User: An arginine sits on a strand of my target, a bacterial DUF2283 domain-containing protein, with greasy side chains nearby. I have an 86-residue minibinder designed against that surface.

The target sequence is MATVTKPSTKTQQIIARVLDIGRQIAQLGNEDIWLSYDREADVLYVNFGNRQKATDTIALNEIGVLLRYQGKKLVGITVLEVSKRVKGEQG

The starting binder is SSRIDEIAEELLEEMEKVNPKMLRKTEGMLEQQLMKVKNLAEAGLNPRTAYHNAKRVYQLIAPDMGSKRLERVVDAKFEEVLALIQ

Predicted complex (target, then binder):
Amino acid sequence: MATVTKPSTKTQQIIARVLDIGRQIAQLGNEDIWLSYDREADVLYVNFGNRQKATDTIALNEIGVLLRYQGKKLVGITVLEVSKRVKGEQG
Amino acid sequence: SSRIDEIAEELLEEMEKVNPKMLRKTEGMLEQQLMKVKNLAEAGLNPRTAYHNAKRVYQLIAPDMGSKRLERVVDAKFEEVLALIQ
């Protein structure tokens, strides 16, 4: 059996996180998903399909989320203060 | 500073003129964003991340409201806020 070259510990930790993210993303729906994280603002943009202009935008203020619709189709979710969130405490 | 409160009110007034329906759906979040910036600055804490968070929320919502003039107003007002918080 050939010896498998192991990536660095730091790279292994990144891989594990990416795999976990991938599993959760795959459960979000049927469309391609585009993610953008703005570290300066601590904002995560989630877009379903190609980025489209919203015709209606609704703030879910209690959970710090913006829902963006084109017609009745959810085309994006914007999440505020991403790094400050605790698992299971916000929606 | 009370100037940040005035800026927040001016922005809400402009948004009301452009798209009152969307404003009613987003107003609570919009108000909270600039209030966070003000509160941090008044407490002597670093408001930089809150400032950028607020700016991104307004800059996301303003184009959806459908006015290029509003976009320019938002941009100008956030430059003024930046100057106030150093």

How do they meet?

Reply: The structures and binding effects I describe are model predictions, not experimental findings. Binder helix 2 lies along the target strand from D56 to A59, with its M29 against target L66 and L80. Helix 3 reaches from target D38 and E40 across to that arginine, R68.

User: Taking this binder as the parent sequence, is it correct to say that M22P with D64F outperforms it?

Reply: No, this mutant is predicted to do far worse, with no reliable placement on the target. In the parent, M22 on helix 2 rests against target D56 and T57, while D64 on helix 3 hydrogen-bonds to target T57 and pairs with R68. Proline may distort the helix and phenylalanine cannot make those polar bonds, so either could be responsible.

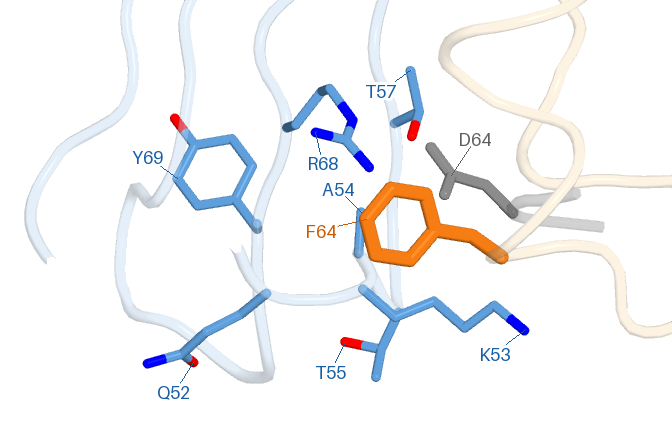
D64F near target T57 and R68, overlaid on the parent's pose, with the old side chain gray, the new one orange and target residues blue. Each close-up shows one of several predicted models, with close polar atoms joined by dashes; the text counts only contacts that most of the models share.

User: Is G28P with H52F neutral for binding?

Reply: Yes, it is predicted to be neutral. Position 28 on helix 2 only grazes target N61 as either residue. On helix 3, phenylalanine gives up the histidine's hydrogen bond to target E40 but still lies against E40 and A41. The parent stays.

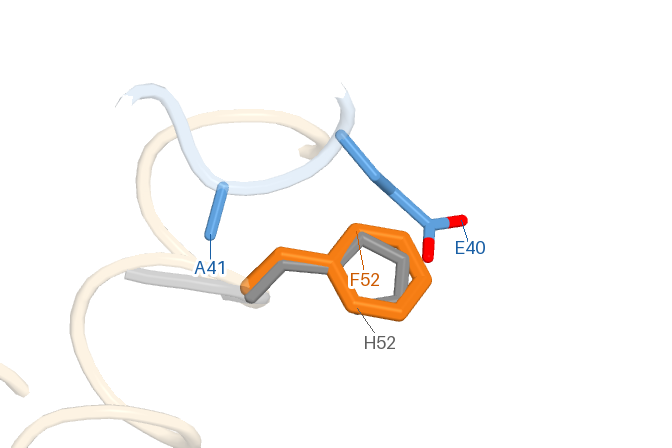
H52F beside target E40 and A41.

User: Does V57R with D64G make a stronger binder?

Reply: No, a far weaker one is predicted, without a dependable pose. Binder V57 on helix 3 normally touches target L80, a greasy setting for a charge. Glycine also removes the salt bridge to target R68, so the causes can't be separated.

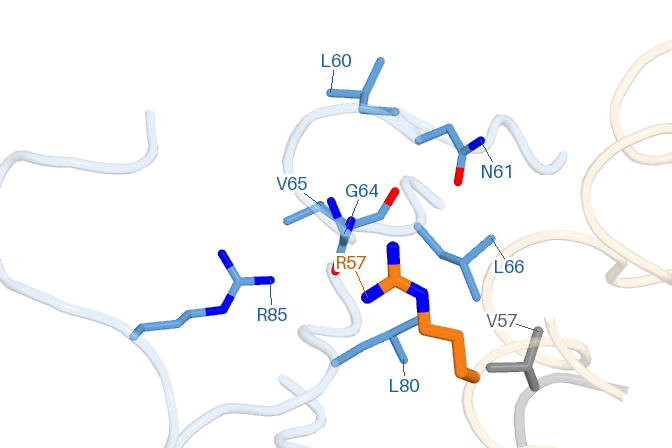
V57R near target L66 and L80, overlaid on the parent's pose.

User: Does H52F alone outperform the parent sequence?

Reply: No, predicted performance is on par. The ring again covers target E40 and A41, and binder R48 now leans on E40. The histidine's hydrogen bond appears dispensable, and the parent is unchanged.

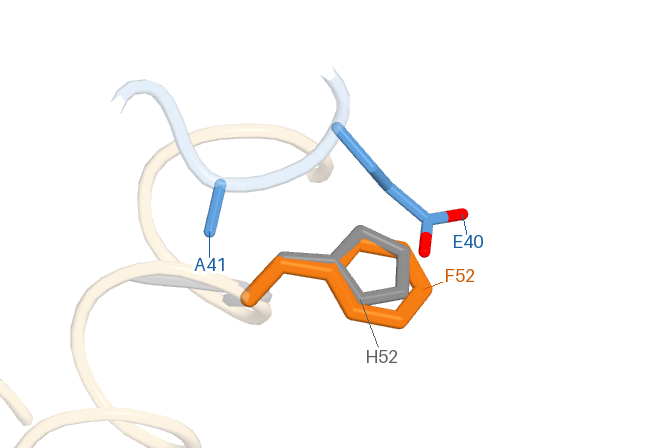
H52F with target E40 and A41.

User: Is N53R a neutral change?

Reply: No, it is predicted to be highly detrimental, leaving the binder's placement uncertain. N53 on helix 3 only brushes target A41, V43, L80 and E81, and those light contacts don't explain such a loss.

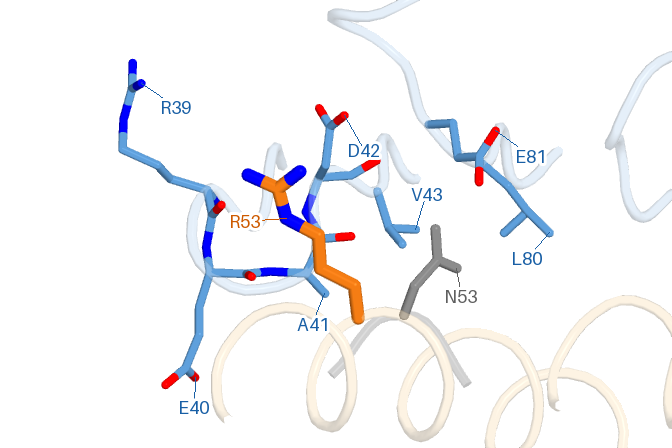
N53R near target V43, L80 and E81, overlaid on the parent's pose.

User: Is the mutant with V57Y and L60W a stronger binder?

Reply: No, it is predicted to be far weaker, and no trustworthy pose emerges. In the parent's helix 3, V57 meets target L80, and L60 lies against target R68 and T78. Two large rings may not fit where those smaller side chains sit.

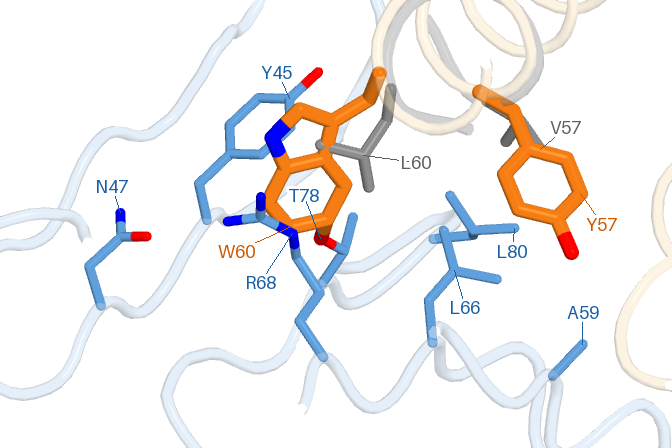
V57Y and L60W near target L66, R68, T78 and L80.

User: Would G28P together with N53R outperform the parent sequence?

Reply: Yes, by a large predicted margin. Binder R53 lies along target L80 and forms a salt bridge with E81, which loses its pairing with binder K36. P28 still just skims target N61. Since N53R fails alone and G28P shows no benefit alongside H52F, the gain seems to need the combination, though the contacts don't show why. This mutant becomes the parent sequence.

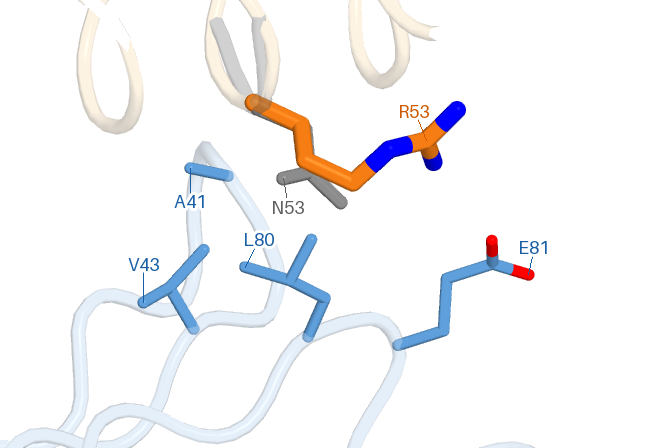
N53R beside target A41, V43, L80 and E81.

User: Is K25V with I61M neutral?

Reply: No, the prediction is much worse, with no settled binding position. K25 on helix 2 normally pairs with target D56, touches I58 and makes a backbone hydrogen bond to A59. I61 on helix 3 rests on target L66. Valine cannot keep the charge pair, and methionine may fit differently, but neither change is isolated.

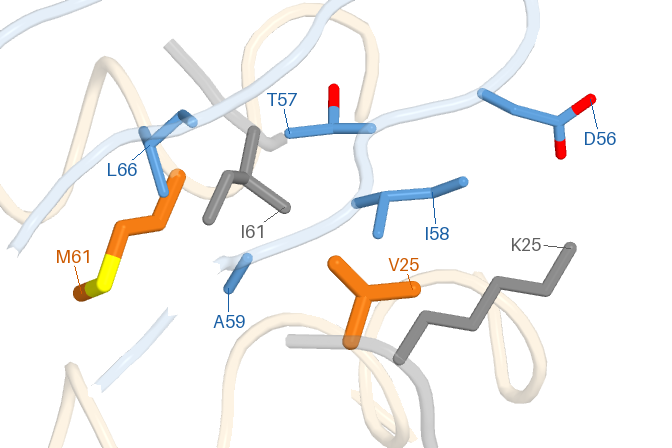
K25V and I61M near target D56, I58, A59 and L66.

User: Do M22R and P28Q together strengthen binding?

Reply: No, predicted binding is far weaker and the pose is unreliable. Arginine might seem to suit target D56, but it replaces a methionine resting on D56 and T57. The mutant also loses the proline that appears to partner binder R53, so either change could matter.

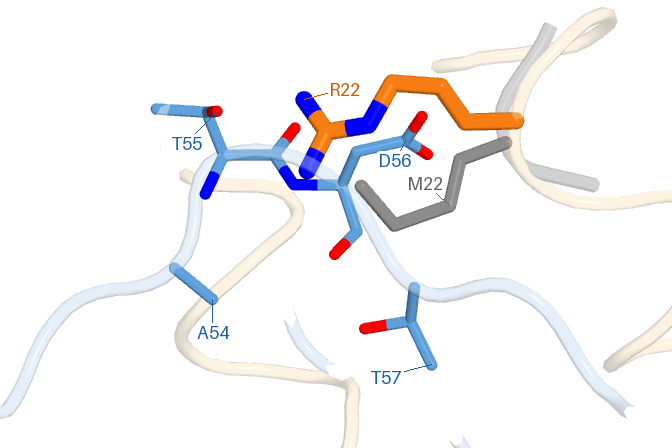
M22R near target D56 and T57.

User: Is it correct that H52K with L60D outperforms the parent sequence?

Reply: No, it is predicted to underperform badly. Binder K52 gains a salt bridge with target E40, and binder D60 hydrogen-bonds to target Y45, but the leucine's contacts with target R68 and T78 disappear. The new polar bonds probably fail to repay that lost nonpolar cover.

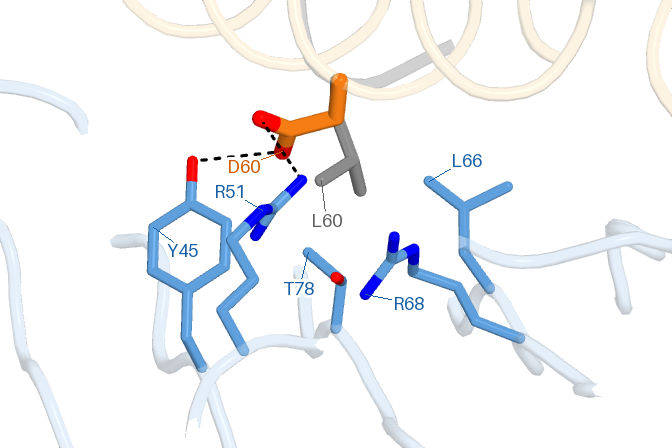
L60D among target Y45, R68 and T78.

User: Is K25L with R48Y neutral for binding?

Reply: No, it is strongly detrimental in the prediction. Binder L25 keeps target I58 and the backbone bond to A59 but loses D56, which pairs with binder K21 instead. On helix 3, tyrosine gives up R48's faint touch on target E40. Binder Q32 also loses its hydrogen bond to target N61. The missing K25 charge is a plausible cause, though unproven.

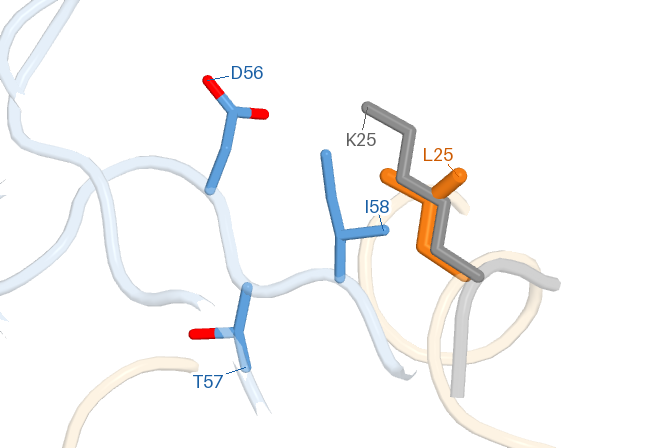
K25L beside target D56, T57 and I58.

User: Is the P63W mutant a stronger binder?

Reply: Yes, it is predicted to be stronger. The proline on helix 3 has no lasting target contact, whereas tryptophan reaches the target loop of R51, Q52 and K53. Its broad ring probably suits the hydrocarbon stretches of those long side chains, and removing proline may help the helix. P63W joins G28P and N53R in the parent sequence.

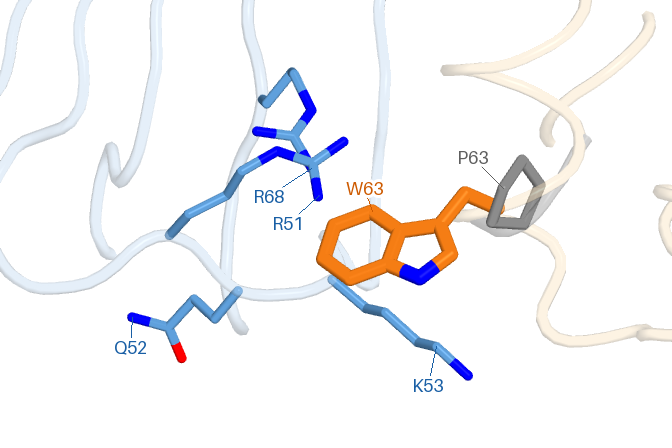
P63W beside target R51, Q52 and K53.

User: Does M22E with H52R outperform that parent?

Reply: No, it is predicted to underperform. Binder R52 forms a salt bridge with target E40, and binder E22 hydrogen-bonds to target T57 but brings a negative charge close to D56. Binder K25 loses target I58 and A59, and binder M29 loses target V65, suggesting that helix 2 sits less snugly.

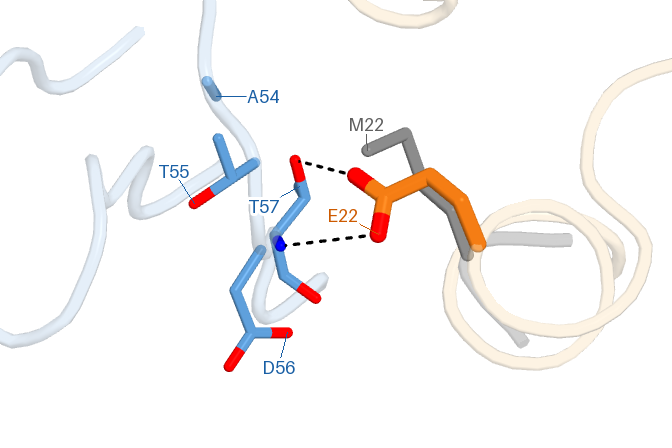
M22E near target D56 and T57.

User: Is L60N with W63E neutral?

Reply: No, it is predicted to be detrimental. Binder N60 trades contact with target R68 and T78 for a hydrogen bond to Y45, much as aspartate does. Binder E63 only grazes target K53, despite their opposite charges, and binder D64 loses a hydrogen bond to the backbone of target A54. Both changes give up nonpolar contact, which likely explains the drop.

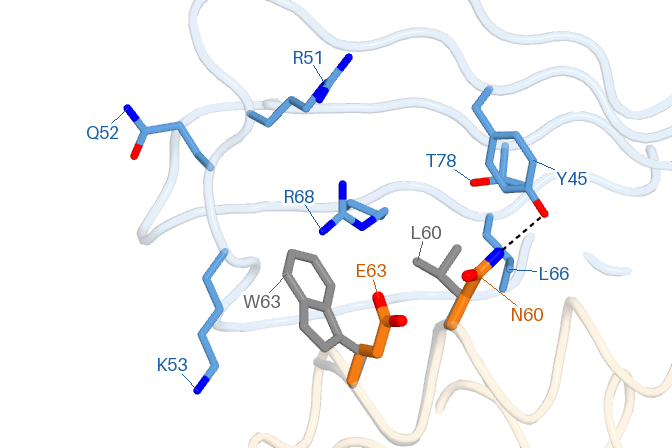
L60N and W63E near target Y45, K53, R68 and T78.

User: Does K25N with D64Y bind more strongly?

Reply: No, far more weakly, according to the prediction. Binder N25 keeps only the backbone bond to target A59. Binder Y64 touches target T57 and R68 but lacks the aspartate's hydrogen bonds and salt bridge. Binder L60 also shifts from target R68 to Y45, and binder R48 loses its pairing with target E40. So much lost charge pairing probably accounts for the result.

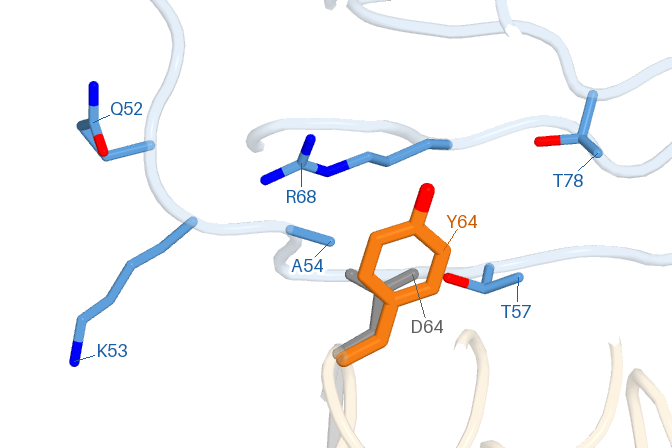
D64Y near target A54, T57 and R68.

User: Is it correct to say that M22W outperforms the parent sequence?

Reply: No, its predicted binding is worse. Tryptophan extends the methionine's reach from target D56 and T57 to A54 and T55. However, binder K25 loses target I58 and A59, and binder M29 loses target V65, just as in the M22E mutant. The bulky ring may nudge helix 2 off the strand.

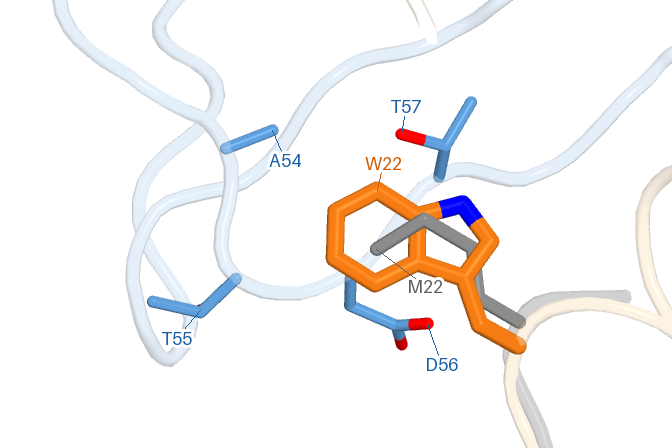
M22W beside target A54, T55, D56 and T57.

User: Which design comes out best overall?

Reply: The one carrying G28P, N53R and P63W, which is predicted to bind far better than the start, with a confidently modelled interface.

Its sequence is SSRIDEIAEELLEEMEKVNPKMLRKTEPMLEQQLMKVKNLAEAGLNPRTAYHRAKRVYQLIAWDMGSKRLERVVDAKFEEVLALIQ

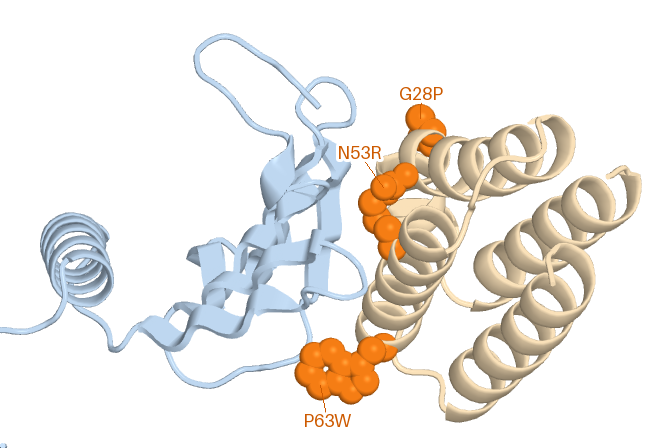
The final complex, with the target pale blue, the binder pale orange and side chains that differ from the start as orange spheres.

User: What does this target want from a binder?

Reply: The predictions favor a center of moderately sized nonpolar side chains: binder M29, V57 and I61 over target L66 and L80, L60 against target R68 and T78, and M22 against target D56 and T57. Around it they favor matched charges, with binder K25 facing target D56, binder D64 facing target R68, and binder R48 and R56 facing the target's acidic D38 and E40 patch. Support for many of these comes from paired changes, and M29 and R56 are never varied.

They also favor tryptophan at binder position 63 against the target's R51 to K53 loop, and arginine at binder position 53 beside target L80 and E81, though it succeeds only with P28 present. Binder position 52 tolerates phenylalanine. The predictions argue against extra bulk at binder position 22, bulky or polar replacements at 57 and 60, and removing the charges at 25 and 64.